User: The target is an AMP-binding enzyme from Phenylobacterium, possibly just one domain of it: MDDLVQNRAARTHTDVLYVGGRTHHAGDVEQLLVKNAPVAEAAVMDGGKNGLALFLTLEPGFQASDILRADIRAILRRELGEGATPGLIHFGRLPRTPSGEVVRPILQRIAEGQPAGDVSGLEDSGVVDDILKSRAETVA

The starting design is a 65-residue minibinder: MRELQRAAWRFAYERLPGLSSREAFERYRDFFDEFVAEYPDADPEEARRLFAEFFERNFDAPFLQ

Where do they meet?

Model: The site combines the target's helical residues V34 to N36, I67, L68, A70, D71, A74, I75 and R78 with its loop residues A37 to V39 and E59 to F62. The binder faces it mainly with helices 1 and 3. Nothing here comes from an assay: structures and binding effects alike are a model's predictions.

User: What does L16W do, in the binder's first helix?

Model: Computed binding goes down. L16 only grazes the target's I67, and tryptophan finds no stable contact, so the added bulk seems to buy nothing. The binder's R6 also loses its hydrogen bond to the backbone of target P60. The starting design remains the running best.

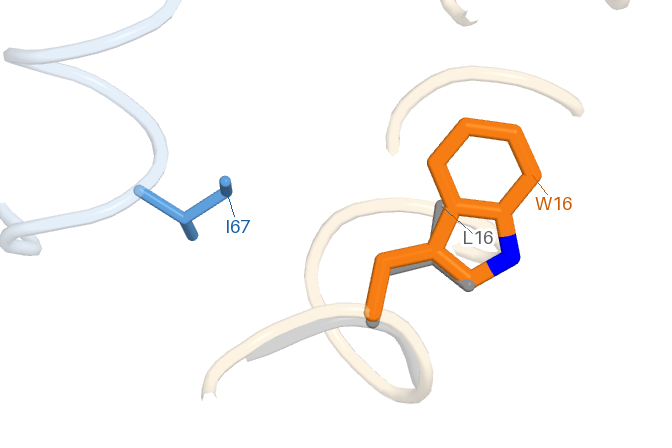
L16W beside target I67, with the old side chain in gray, the new one in orange and target residues in blue. These views use one predicted model apiece and draw its polar contacts as dashes; a bond that most other predictions lack is treated as absent in the text.

User: And P17A together with N58D?

Model: That is a large predicted loss, with no reliable pose. The binder's loop residue P17 rests on target I67, while N58, in helix 3, packs against target D71 and hydrogen-bonds to it. Aspartate would put a negative charge beside another, a plausible cause, though this design cannot separate the two mutations.

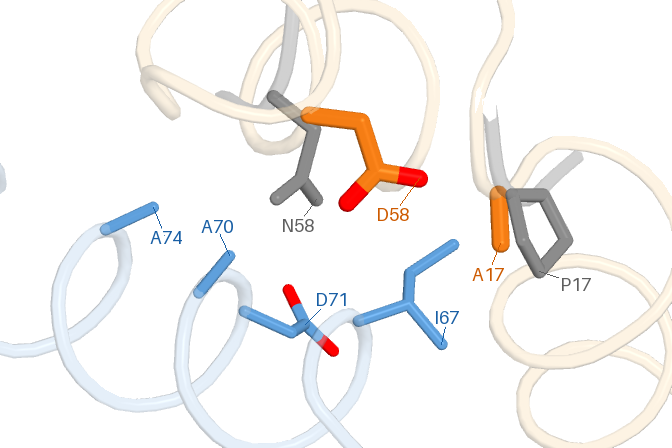
N58D and P17A laid onto the earlier design's pose, with target I67, A70, D71 and A74.

User: What about W9F in helix 1?

Model: The design is less likely to bind, by the model. Phenylalanine lies against the same target residues as tryptophan, N36, A37, P38 and F62, although R6 again loses its bond to target P60. The smaller ring may cover this patch less fully.

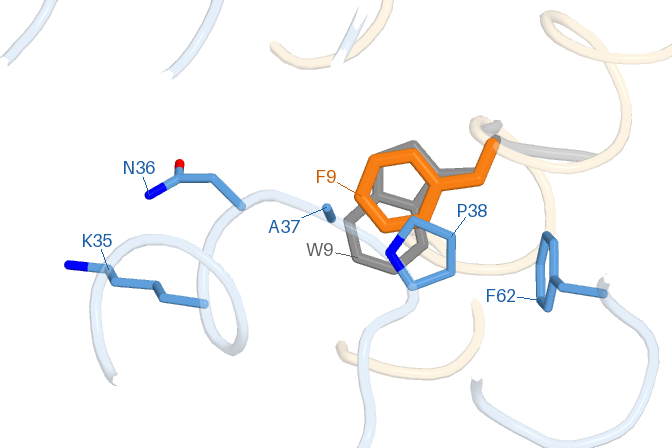
W9F with target K35, N36, A37, P38 and F62.

User: How does R2K fare, at the start of that helix?

Model: Computed binding drops sharply. R2 hydrogen-bonds to the target's backbone at V34, K35 and A37 and forms a salt bridge with its E59. Lysine keeps only the V34 bond, and the bond from R6 to target P60 goes too. Positive charge alone appears insufficient: arginine's broad guanidinium group can reach several acceptors at once.

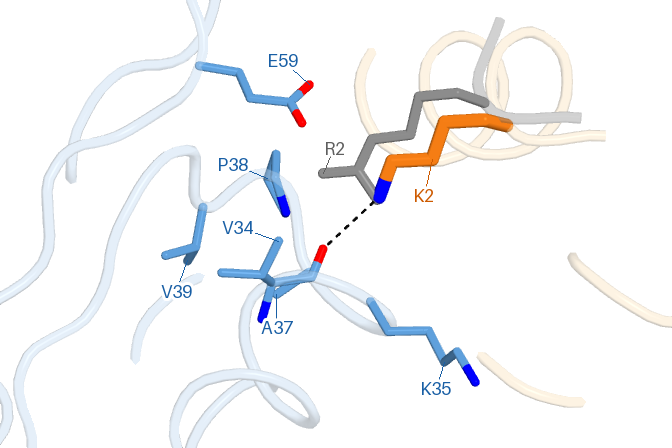
R2K with target V34, K35, A37, P38, V39 and E59.

User: What happens with F54L in helix 3?

Model: It gives a predicted loss. F54 sits against the target's I67 and D71, whereas leucine merely brushes D71, and R6 loses its bond to target P60. Leucine is still hydrophobic, but probably lacks the ring's reach and flat face.

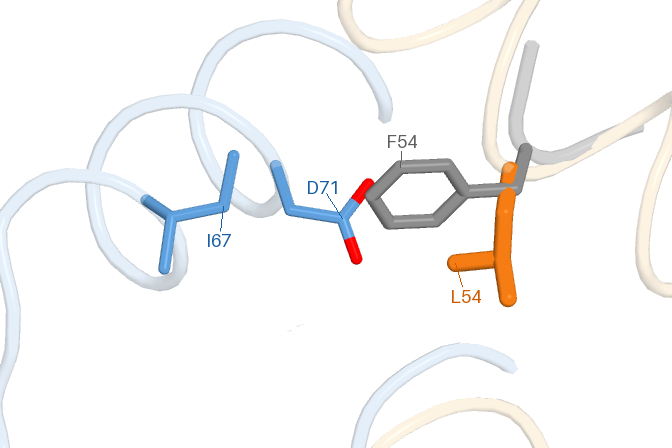
F54L with target I67 and D71.

User: And R2Q?

Model: This design is far less likely to bind, by the model, and has no dependable pose. Glutamine can donate hydrogen bonds, but it is shorter than arginine and uncharged. It presumably cannot span the target's backbone from V34 to A37 while also engaging E59.

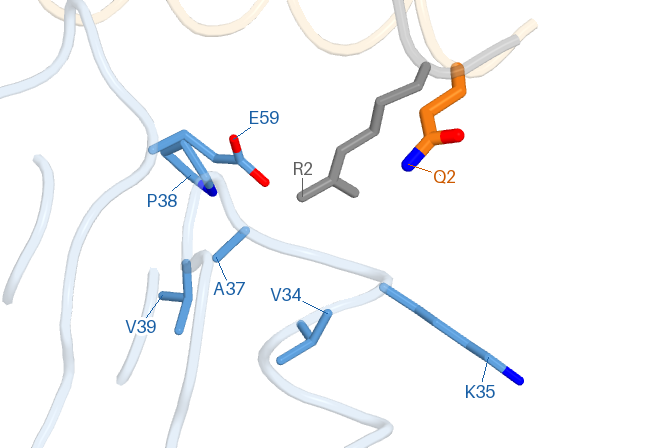
R2Q with target V34, K35, A37, P38, V39 and E59.

User: What comes of pairing Q5I with R57A?

Model: A large predicted loss, with the binder's placement left uncertain. Q5, in helix 1, hydrogen-bonds to the backbone of target K35. R57, in helix 3, bonds to the backbone of target N36, forms a salt bridge with D71 and lies along A74 and I75. Neither new side chain can form such polar bonds. R57 has more to lose, but neither mutation is isolated.

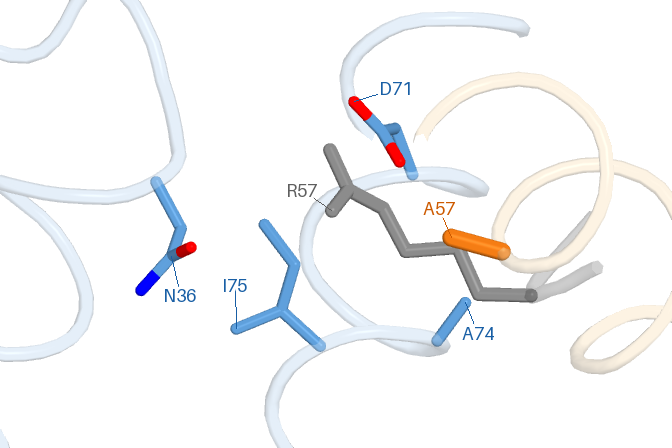
R57A laid onto the earlier design's pose, with target N36, D71, A74 and I75.

User: What does W9I do?

Model: Computed binding falls. Of the target patch that tryptophan covers, isoleucine retains only P38. Nearby, R2 loses its bond to target A37, and R6 lets go of target P60 and F62. A broad ring may therefore help seat the neighboring side chains too.

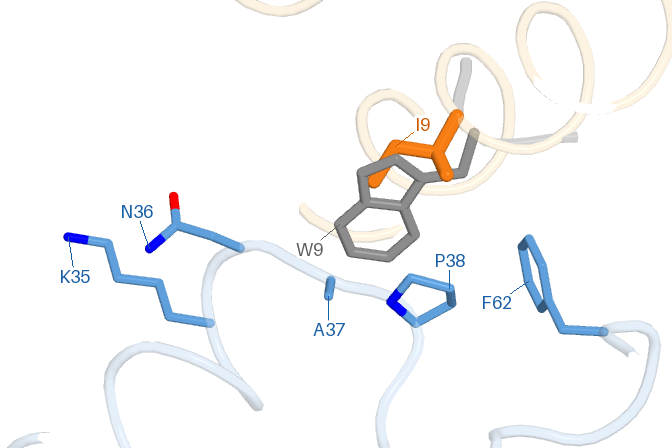
W9I with target K35, N36, A37, P38 and F62.

User: And W9S?

Model: The predicted loss is large, and no trustworthy pose emerges. Small, polar serine offers little to cover the target's P38 and F62. With phenylalanine and isoleucine losing less, the pattern suggests that position 9 needs nonpolar bulk, with tryptophan the best of those tried.

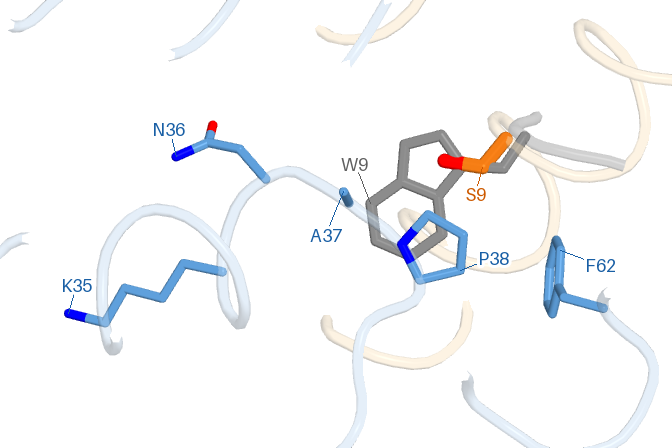
W9S with target K35, N36, A37, P38 and F62.

User: How about Q5W with E53Y?

Model: Computed binding goes far down, and the model cannot settle on a pose. Tryptophan replaces the glutamine that bonds to the backbone of target K35, and may crowd that spot. Tyrosine removes a negative charge from E53, which only skims target R78. Either could contribute, and the starting design is still the running best.

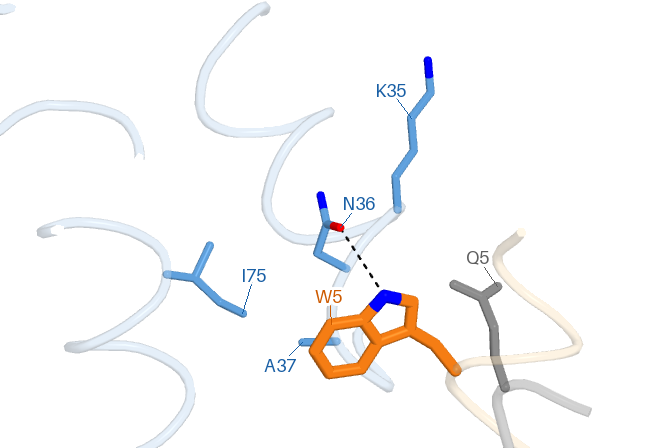
Q5W with target K35, N36, A37 and I75.

User: What about R6K with A12M, both in helix 1?

Model: Computed binding goes up, and this becomes the running best. R6 has a salt bridge to target E59, a bond to the P60 backbone and packing against F62, while lysine simply rests on E59 and F62. Residue 12 only grazes target I67, as either alanine or methionine. These contacts do not explain the gain, and neither mutation can take the credit alone. The P60 bond looks dispensable, so its loss may not explain the earlier declines.

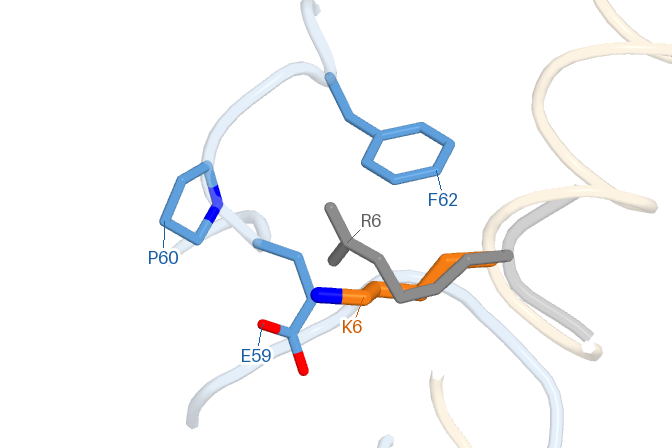
R6K with target E59, P60 and F62.

User: On that background, what does F54M do?

Model: It makes the design much less likely to bind, by the model. Methionine holds no lasting contact where the ring meets target I67 and D71. Elsewhere, R2 loses its bond to target A37, R57 leaves target A74, and the binder's E56 loses a salt bridge with target R78. A flexible chain seems unable to brace the interface as the ring does.

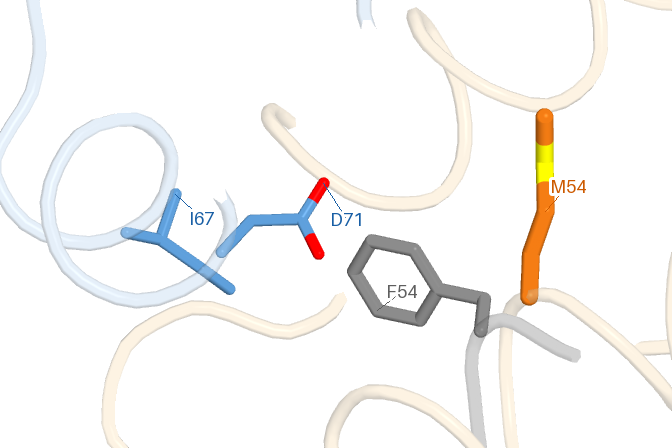
F54M with target I67 and D71.

User: And P17A by itself?

Model: A predicted gain, making this the running best, with K6 and M12 retained. Alanine touches target I67 only lightly where proline packs against it, so contacts do not account for the improvement; the loop may simply sit more comfortably. This also points to N58D as the trouble in the earlier pair, although the background now differs.

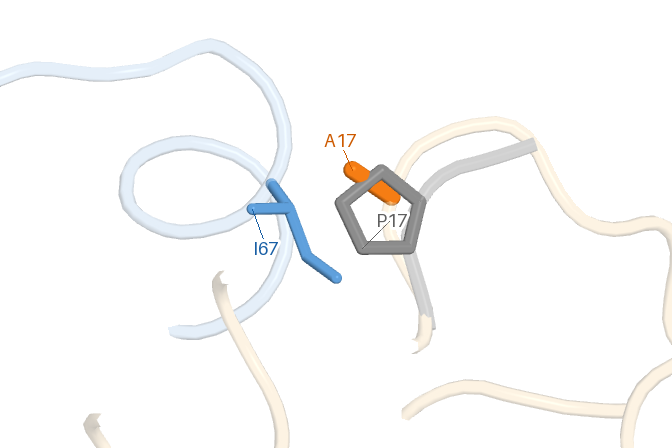
P17A with target I67.

User: What is the effect of Y13F in helix 1?

Model: Computed binding declines. Phenylalanine keeps tyrosine's packing against target P38, F62, I67 and L68, but loses both the hydrogen bond and the packing with D71. The binder's E56 gains packing on target R78, without making up the difference. The hydroxyl probably matters because it ties a ring in nonpolar surroundings to the target's carboxylate.

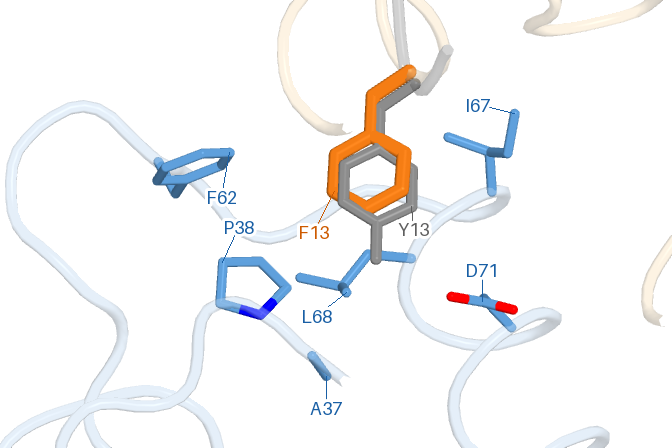
Y13F with target A37, P38, F62, I67, L68 and D71.

User: And Q5N?

Model: The result is a predicted loss. Asparagine has the same amide on a chain one carbon shorter, and it only brushes target K35, without glutamine's backbone bond. R2 picks up a bond to the backbone of target V39, yet the missing reach seems to count for more.

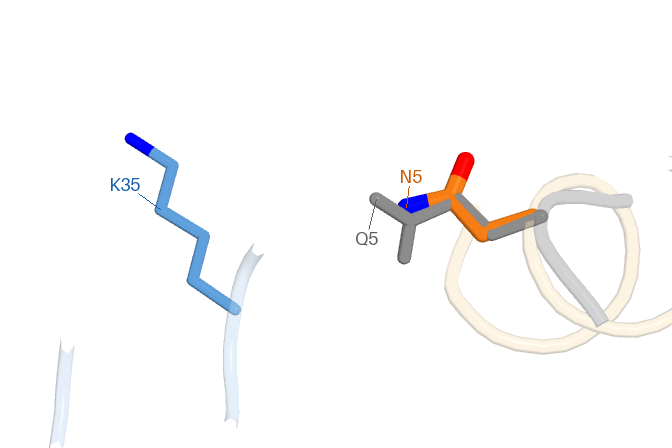
Q5N with target K35.

User: How do K6V and F54R fare together?

Model: Computed binding falls steeply, so neither is kept. Valine packs on target E59 and F62 as lysine does. R54 gives up target I67 and forms a salt bridge with D71, while R57 loses its own bridge to D71 and its bond to target N36, and N58 stops packing on D71. New contacts from R2 to target V39 and R57 to target R78 do not compensate. The arginines may compete for one carboxylate, though a contribution from K6V cannot be excluded.

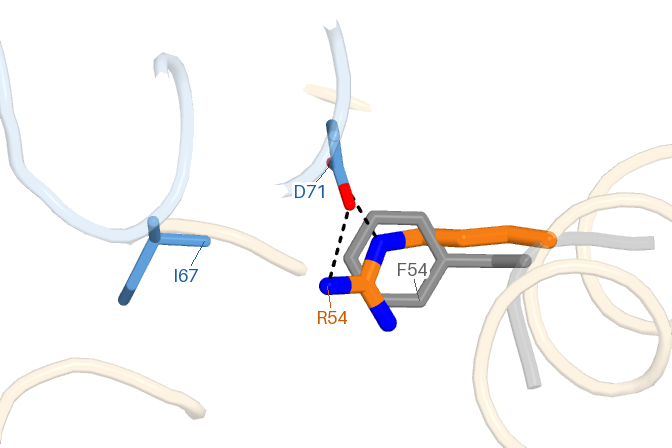
F54R with target I67 and D71.

User: Which design comes out best overall?

Model: The one carrying R6K, A12M and P17A. It is more likely to bind than the start, by the model, and its interface is confidently predicted: MRELQKAAWRFMYERLAGLSSREAFERYRDFFDEFVAEYPDADPEEARRLFAEFFERNFDAPFLQ

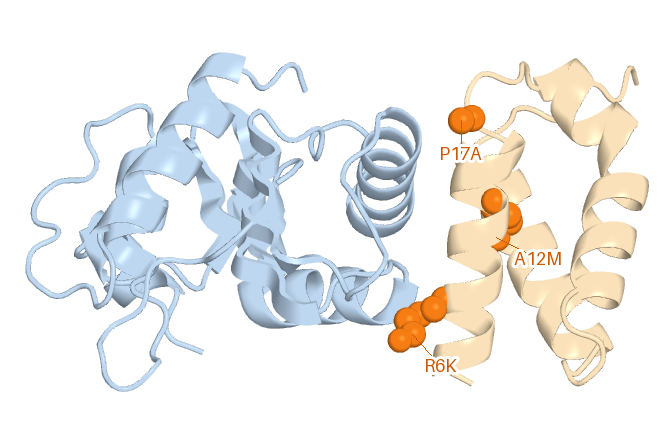
The whole final complex, with the target in pale blue, the binder in pale orange and side chains that differ from the start as orange spheres.

User: What does this target want from a binder?

Model: On helix 1, the predictions favor arginine at 2 to join the target's backbone near V34 and A37 to its E59, and glutamine at 5 to reach the K35 backbone. They favor tryptophan at 9 over the target's N36 to P38 and F62, and tyrosine at 13, with its ring on the nonpolar patch and its hydroxyl on D71.

On helix 3, they favor phenylalanine at 54 against target I67 and D71. R57 and N58 supply a positive charge and a neutral hydrogen bond donor to that D71, though both were changed only in paired mutations. R10 on target F62 and E56 with target R78 complete the interface but are untested. K6 with M12, and A17, are favored for reasons the contacts leave unclear.

The predictions argue against shortening the side chains at 2 and 5, shrinking the ring at 9, dropping the hydroxyl at 13, replacing the ring at 54 or putting tryptophan at 16. More tentatively, they disfavor an acid or an extra arginine beside the target's D71.